Designing a nanobody against an acyl carrier protein

A proline lies in a helical stretch near the end of this target, an acyl carrier protein from Streptomycetaceae, with small nonpolar residues around it and acidic ones farther out. All structures and binding effects described here are computed estimates, which only experiments could confirm.

Target sequence: MAEQLTSERLFVILRECAGEDDAAASGDNRIDMEFTALGYDSLALLEATARVSREYGVEIPEEALADVKTPGQFLAVVNPLTAG

Starting nanobody: QVQLQESGGGLVQPGGSLRLSCAASGRIFGSSAMSWFRQAPGKEREFVAVAWWFSDYTFYADSVQGRFTVSRDDAKNTVYLQMNSLKPEDTAVYYCAISQVDPSGDPDTYWGQGTQVTVSA

A model of the two together, with the target as the first chain:
């Protein structure tokens, strides 16, 4: 049974995909910061998307991701697809 | 918190149309999604359609693609599901849901009470 993606799990996945060794952008308000401001590039985001798709068993529409700039928006794309 | 109220359900003949409404009240964040689900008797709830507040893109289950359209009226905080070319297999209770992430990063999903759609001759 698929669970909802949490911000905590997403940040773990992003760190693993980017290979980041320290928390360059930390704090409680990261969910509304743009990925680029957090230090993640498009390759890291692509890899994280693929991991989330496999881990949660969802197909994520590329068109929905085109407008995603923040972790909060990413969660909003993924979680409706896991709620079914 | 968010409260959802569906309306617009009813009895319709095959080939007919209905428009469902989902009025939302409460705090809706810009990083949110509004979805429609349905549940027929004896079946599991299934995804129907979704729209996101930060995008013009809409996405549909294969079974309704080309027949159903989701739209928004931001002034009324309301989302619609236009259902055309209805078939008996579309008979179900239709639920609207909002998925959003609160400022602490916790995901929340809020559900309406549902509205019955019955497609029968």
């Amino acid at each position: 049974m698929a669970e909802q993606l949490t911000s905590e799990r997403l940040f773990v996945i992003l760190r693993e995909c980017a290979g980041e060794d320290d928390a360059a952008a930390s704090g409680d308000n990261r969910i509304d910061m743009e990925f680029t401001a957090l230090g993640y590039d498009s390759l890291a985001l692509l890899e994280a998307t693929a991991r989330v798709s496999r881990e949660y068993g969802v197909e994520i529409p590329e068109e929905a991701l085109a407008d995603v700039k923040t972790p909060g928006q990413f969660l909003a794309v993924v979680n409706p697809l896991t709620a079914g | 918190q968010v409260q959802l109220q569906e309306s617009g359900g009813g009895l319709v003949q095959p080939g007919g149309s209905l428009r469902l409404s989902c009025a939302a009240s409460g705090r809706i964040f810009g990083s949110s999604a509004m979805s429609w689900f349905r549940q027929a008797p004896g079946k599991e709830r299934e995804f129907v359609a979704v729209a996101w507040w930060f995008s013009d893109y809409t996405f549909y289950a294969d079974s309704v693609q080309g027949r159903f359209t989701v739209s928004r009226d931001d002034a009324k905080n309301t989302v619609y599901l236009q259902m055309n070319s209805l078939k008996p297999e579309d008979t179900a209770v239709y639920y609207c849901a909002i998925s959003q992430v609160d400022p602490s990063g916790d995901p929340d999903t809020y559900w309406g009470q549902g509205t019955q759609v019955t497609v029968s001759a």

Residues are numbered sequentially along each chain, not by an antibody scheme. The binder's CDR2 loop lies across target residues from Pro61 to Leu81, CDR1 meets the target's Gly72 and Gln73, and CDR3 reaches toward its N-terminus. Every change is in the binder, and each mutant is built on and compared with the current lead, initially the starting nanobody.

1. With lysine in place of Ser55, histidine in place of Tyr57 and leucine in place of Gly105, predicted binding is much weaker. The original residues hydrogen-bond to the target's Asp67, cover its Pro61, Glu63 and Ala64, and make a backbone hydrogen bond to its Ser7, respectively. The mutant cannot be placed reliably, so the cause is unclear.

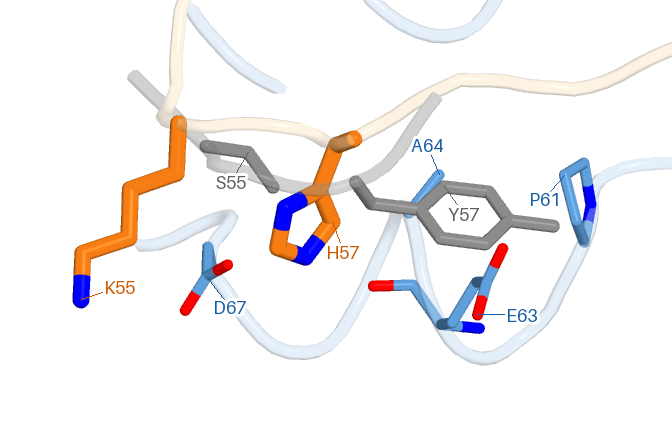
His57 and Lys55 are shown with target Pro61, Glu63, Ala64 and Asp67, with old side chains gray, new ones orange and target residues blue. The close-ups each come from a single predicted structure, whose polar contacts are dashed; some don't hold up in repeat predictions, and the text doesn't count them.

2. Leucine in place of Ser32 and aspartate in place of Phe54 give a negative predicted effect. In CDR2, Phe54 spans the target's Asp67, Val68, Gln73, Ala76 and Val77, whereas neither new residue holds a contact. A small carboxylate probably suits this partly greasy, partly acidic patch poorly.

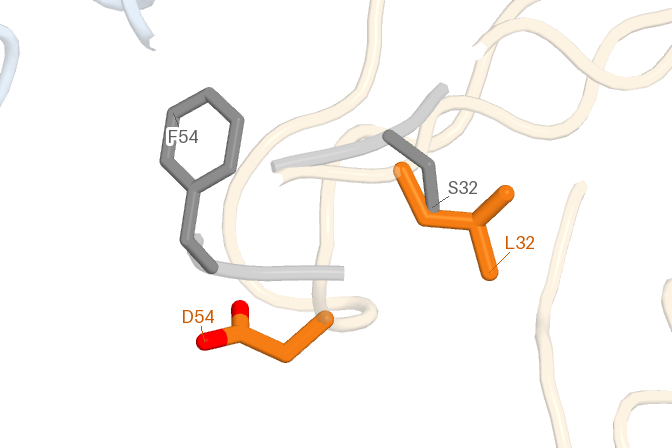
Asp54 and Leu32 are shown with the old binder overlaid on the new pose and no target residue near enough to draw.

3. The mutant with isoleucine in place of Phe54 and asparagine in place of Phe59 scores below the current lead. Ile54 reaches only the target's Asp67, and Asn59 keeps target Pro61 but loses Leu81. Giving up both rings likely leaves less nonpolar surface buried.

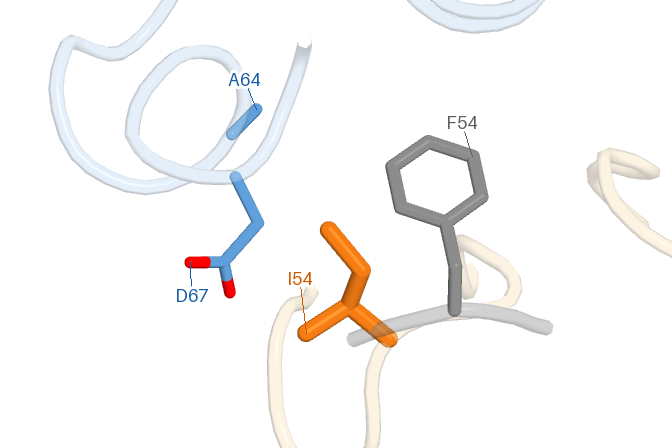
Ile54 is shown with target Ala64 and Asp67, the old binder overlaid on the new pose.

4. Serine in place of Trp53, with threonine in place of Ser99, makes predicted binding stronger, and this becomes the current lead. Neither residue at 53 steadily touches the target. Thr99 in CDR3 stays against target Pro80, now joined by the binder's Ala33. Threonine's extra methyl may improve that fit, but neither change is tested alone.

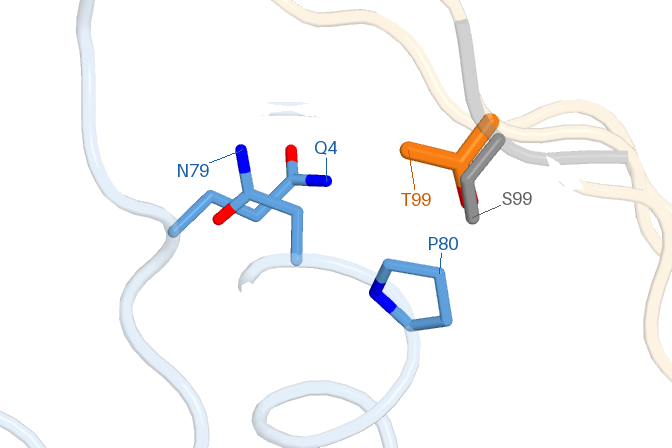
Thr99 is shown with target Gln4, Asn79 and Pro80.

5. For tryptophan in place of Phe59 and aspartate in place of Val101, the predicted effect is negative. Trp59 loses the target's Leu81 despite its size. Asp101 in CDR3 keeps target Ile31 but loses Leu75, plausibly because a charge is costly beside these hydrocarbon side chains.

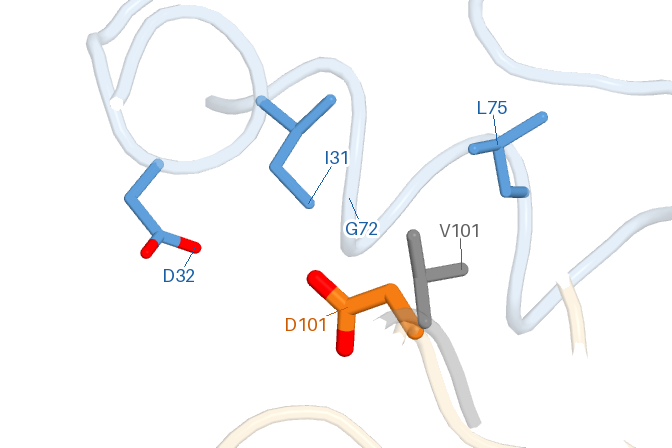
Asp101 is shown with target Ile31, Asp32, Gly72 and Leu75.

6. Glycine in place of Asp56 and leucine in place of Tyr57 leave predicted binding weaker. Position 56 only grazes the target's Asp67 either way. Leu57 retains target Glu63 and Ala64 but misses Pro61, giving up a ring-against-proline contact that is often favorable. Glycine might also loosen the loop.

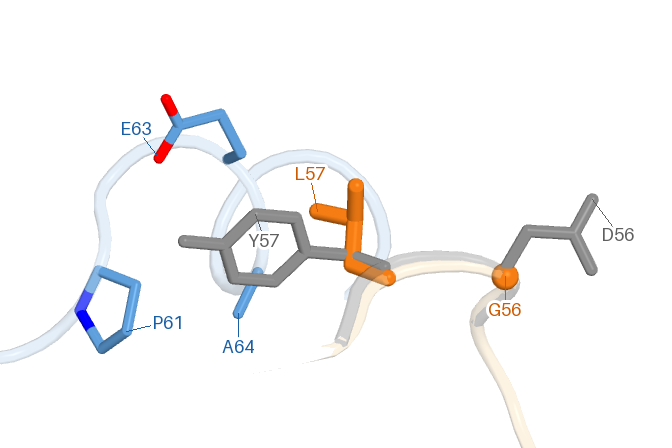
Leu57 and Gly56 are shown with target Pro61, Glu63 and Ala64.

7. Carrying isoleucine in place of Phe54, tryptophan in place of Tyr57 and proline in place of Ser104, this mutant scores far below the current lead. On the target, Ile54 keeps just Val68 and Gln73, and Trp57 just Glu63. Pro104 finds target Asp28, and the binder's Asp106 replaces Gly105 in bonding to target Ser7, apparently too little compensation.

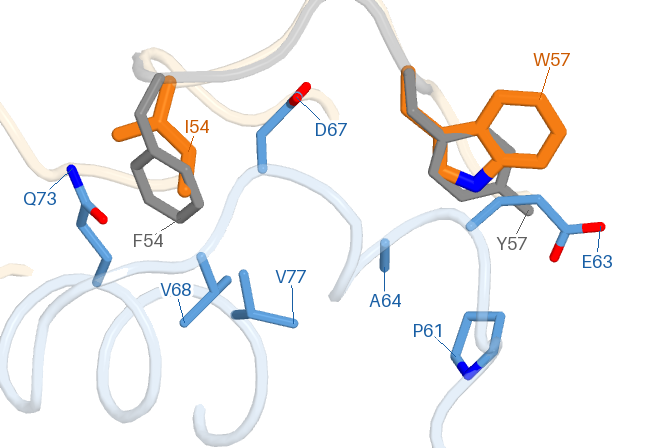
Ile54 and Trp57 are shown with target Pro61, Glu63, Ala64, Asp67, Val68, Gln73 and Val77.

8. Tyrosine in place of Ser55 and isoleucine in place of Asp102 have a strongly negative predicted effect. Tyr55 trades the hydrogen bond to the target's Asp67 for one to its Ala64 backbone, and the binder's Phe54 loses target Val68, perhaps through crowding. Asp102 only brushes target Ile31, and Ile102 has no stable partner.

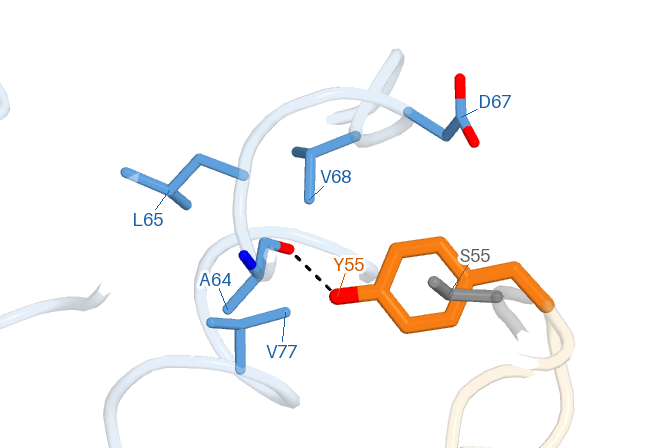
Tyr55 is shown with target Ala64, Leu65, Asp67, Val68 and Val77.

9. With leucine in place of both Trp52 and Phe54, and histidine in place of Gly105, predicted binding is far weaker. Trp52 in CDR2 rests on the target's Ala64, Ala76 and Val77 and hydrogen-bonds to the Ala76 backbone, which a leucine side chain cannot do. No dependable pose emerges to separate the changes.

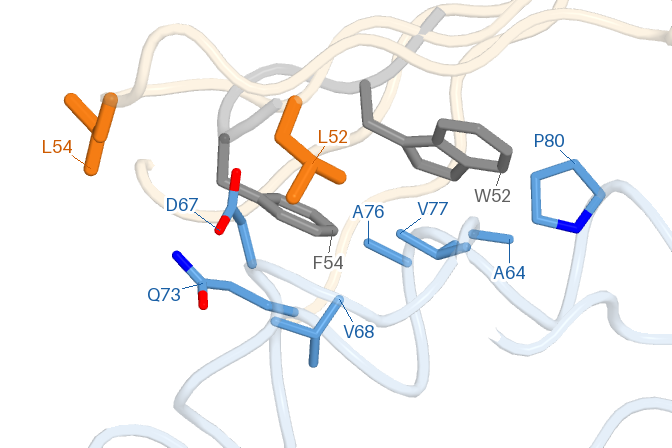
Leu52 and Leu54 are shown with target Ala64, Asp67, Val68, Gln73, Ala76, Val77 and Pro80.

10. Pairing leucine in place of Phe54 with tryptophan in place of Tyr57 scores well below the current lead. Trp57 keeps tyrosine's partners, but Leu54 merely skims the target's Gln73. The binder's Trp52 also loses its hydrogen bond and target Ala64, suggesting that these neighboring rings depend on one another.

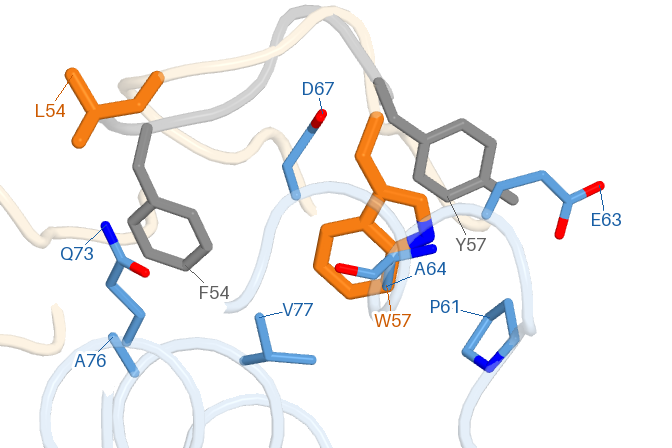
Trp57 and Leu54 are shown with target Pro61, Glu63, Ala64, Asp67, Gln73, Ala76 and Val77.

11. The predicted effect of valine in place of both Phe54 and Asp56 is sharply negative. Val54 hardly reaches the target's Asp67, Val56 has no lasting contact, and Ser55 between them lets go of Asp67. Valine seems too short to cover the ring's patch.

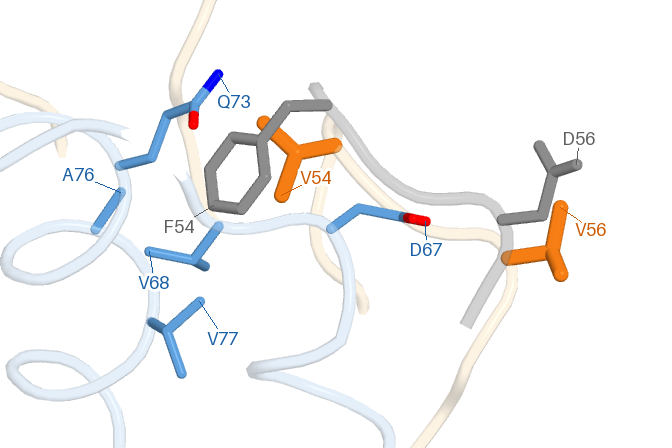
Val54 and Val56 are shown with target Asp67, Val68, Gln73, Ala76 and Val77.

12. Leucine in place of Phe54, alongside tyrosine in place of Asp102, gives weaker predicted binding. Leu54 keeps the target's Asp67, Val68 and Gln73 but misses Ala76 and Val77, and the binder's Ser55 again releases Asp67. Tyr102 remains peripheral. Being hydrophobic does not appear sufficient at 54.

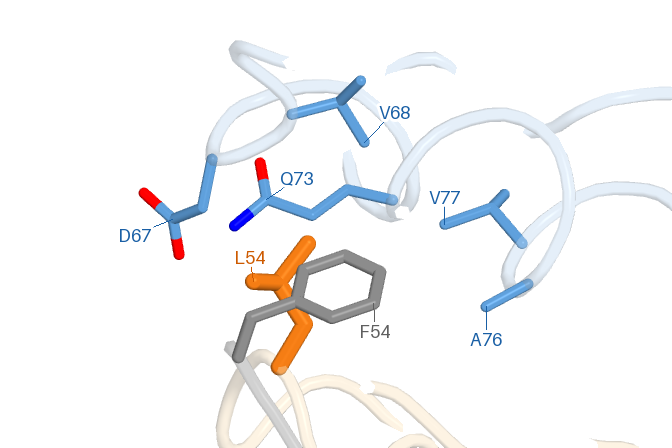
Leu54 is shown with target Asp67, Val68, Gln73, Ala76 and Val77.

13. With aspartate in place of Trp52 and leucine in place of Asp102, the mutant scores far below the current lead. It has no reliable pose. Since Asp102 scarcely meets the target, losing tryptophan's broad nonpolar face and backbone hydrogen bond is the likelier cause.

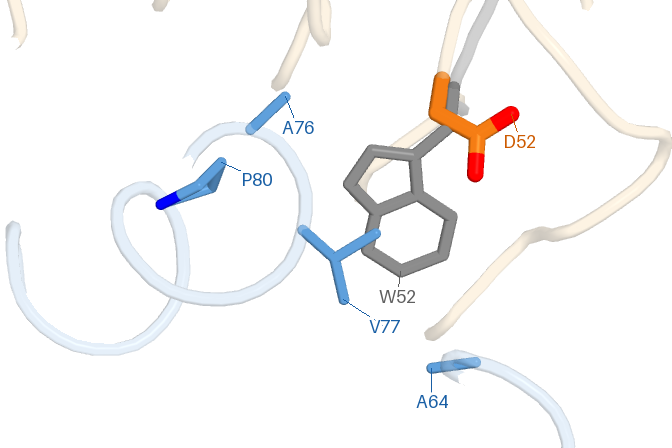
Asp52 is shown with target Ala64, Ala76, Val77 and Pro80.

14. Asparagine in place of Ser31 and leucine in place of Pro107 have a positive predicted effect, and both carry forward. In CDR1, Asn31 exchanges the target's Gln73 for Gly72 and hydrogen-bonds to its Asp32, a natural partner for an amide. In CDR3, Leu107 keeps target Gln4 and swaps Thr6 for Asn79. Either change could explain the gain.

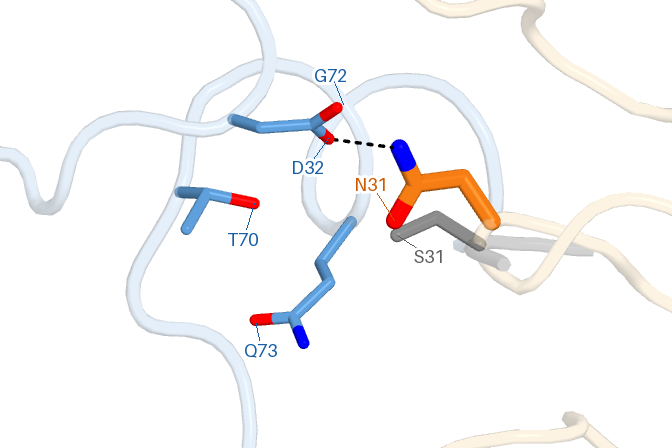
Asn31 is shown with target Asp32, Thr70, Gly72 and Gln73.

15. Alanine in place of Asn31, threonine in place of Ser32 and phenylalanine in place of Tyr57 leave predicted binding about the same, so the current lead stays. The pose shifts, and Ala31 loses the bond to the target's Asp32 while Thr32 settles against its Gln73 and Ala76, possibly offsetting that loss. Phe57 keeps tyrosine's partners, hinting that the hydroxyl is dispensable.

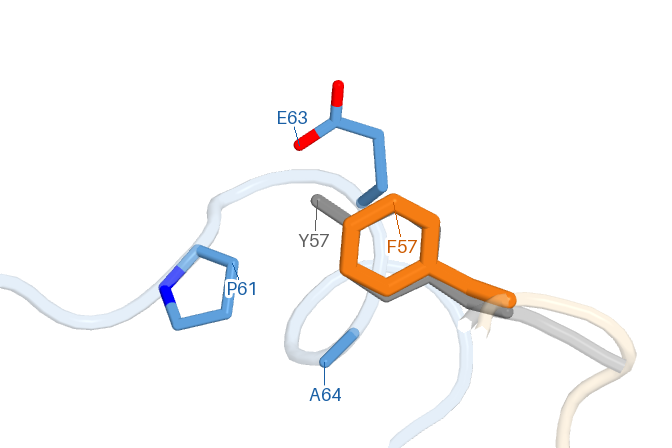
Phe57 is shown with target Pro61, Glu63 and Ala64.

16. With valine in place of Ser32, serine in place of Ala33 and tryptophan in place of Tyr57, the predicted effect is large and negative. The CDR1 changes leave their own contacts much as before. Trp57 loses the target's Pro61 and Ala64, and the binder's Thr99 leaves target Pro80. The larger ring may fit awkwardly.

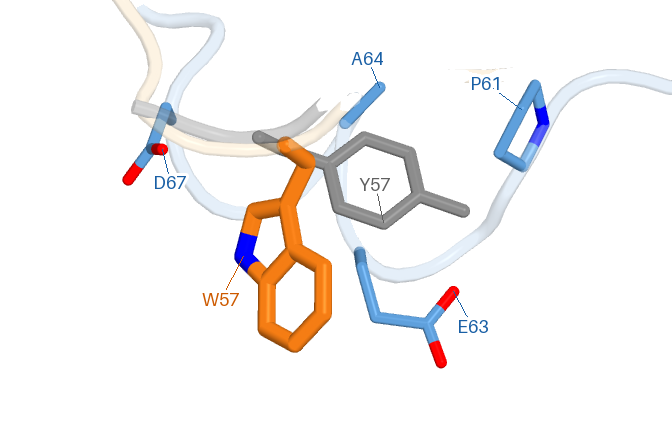
Trp57 is shown with target Pro61, Glu63, Ala64 and Asp67.

17. Serine in place of Gly30, isoleucine in place of Val101 and valine in place of Leu107 together score above the current lead and replace it. Ile101 adds the target's Ala76 to its Ile31 and Leu75, plausibly filling that nonpolar patch better. Val107 keeps leucine's partners and Ser30 makes no steady contact, though no change is isolated.

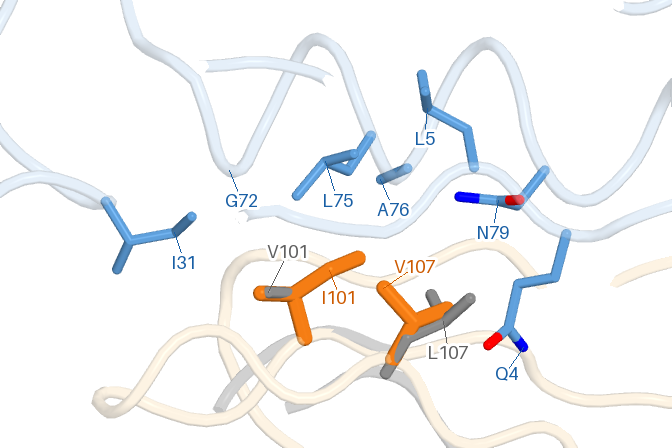
Ile101 and Val107 are shown with target Gln4, Leu5, Ile31, Gly72, Leu75, Ala76 and Asn79.

18. Given serine in place of Phe54, phenylalanine in place of Ser55 and isoleucine in place of Phe59, predicted binding is weaker. Ser54 falls out of contact, while Ile59 keeps the target's Pro61 and Leu81. Phe55 takes over target Gln73 and Val77 but cannot hydrogen-bond to Asp67, so moving the ring along seems an incomplete substitute.

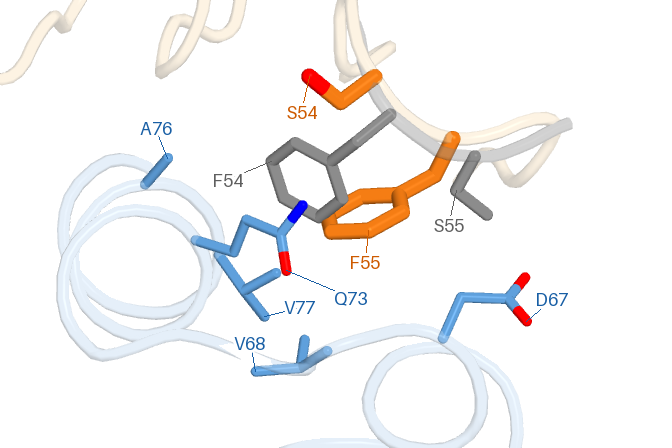
Phe55 and Ser54 are shown with target Asp67, Val68, Gln73, Ala76 and Val77.

19. Aspartate in place of Asn31, asparagine in place of Trp52 and isoleucine in place of Asp102 have a heavily negative predicted effect. Asp31 puts a like charge beside the target's Asp32, where the amide made a hydrogen bond. Asn52 only grazes target Val77, and Ile102 holds no contact. Repulsion and lost packing probably both contribute.

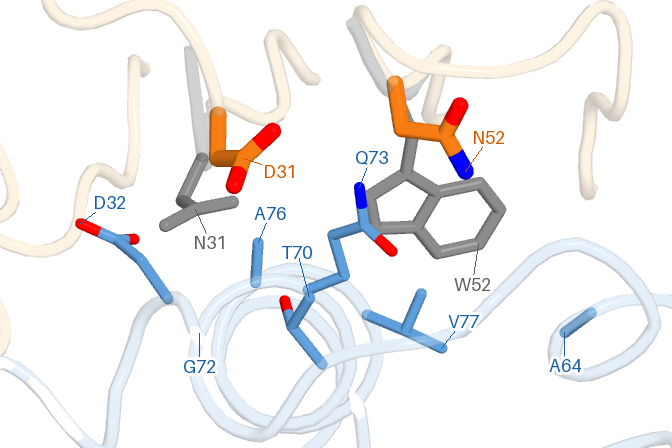
Asp31 and Asn52 are shown with target Asp32, Ala64, Thr70, Gly72, Gln73, Ala76 and Val77.

The best design overall is mutant 17, which has a confidently modelled interface and much stronger predicted binding than the start. It carries Ser30, Asn31, Ser53, Thr99, Ile101 and Val107.

Final nanobody: QVQLQESGGGLVQPGGSLRLSCAASGRIFSNSAMSWFRQAPGKEREFVAVAWSFSDYTFYADSVQGRFTVSRDDAKNTVYLQMNSLKPEDTAVYYCAITQIDPSGDVDTYWGQGTQVTVSA

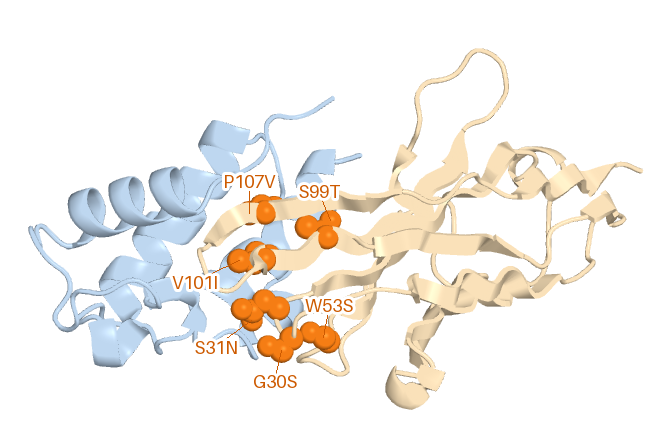
The final complex is shown with the target pale blue, the binder pale orange and side chains that differ from the start as orange spheres.

The predictions favor an aromatic CDR2: Trp52 and Phe54 over the target's Ala76 and Val77, tyrosine or perhaps phenylalanine at 57 against its Pro61, and Phe59 reaching its Leu81. Among these rings, a small Ser55 bonds to target Asp67. Around this core they favor threonine at 99 against target Pro80, isoleucine at 101 against target Ile31 and Leu75, a neutral hydrogen-bond donor at 31 facing target Asp32, and an aliphatic residue at 107 beside target Gln4 and Asn79. Gly105 keeps its backbone bond to target Ser7.

Because changes always come in groups, these preferences are inferences. The predictions argue against replacing Trp52 or Phe54, enlarging Ser55, putting tryptophan at 57, or placing aspartate at 31 or 101.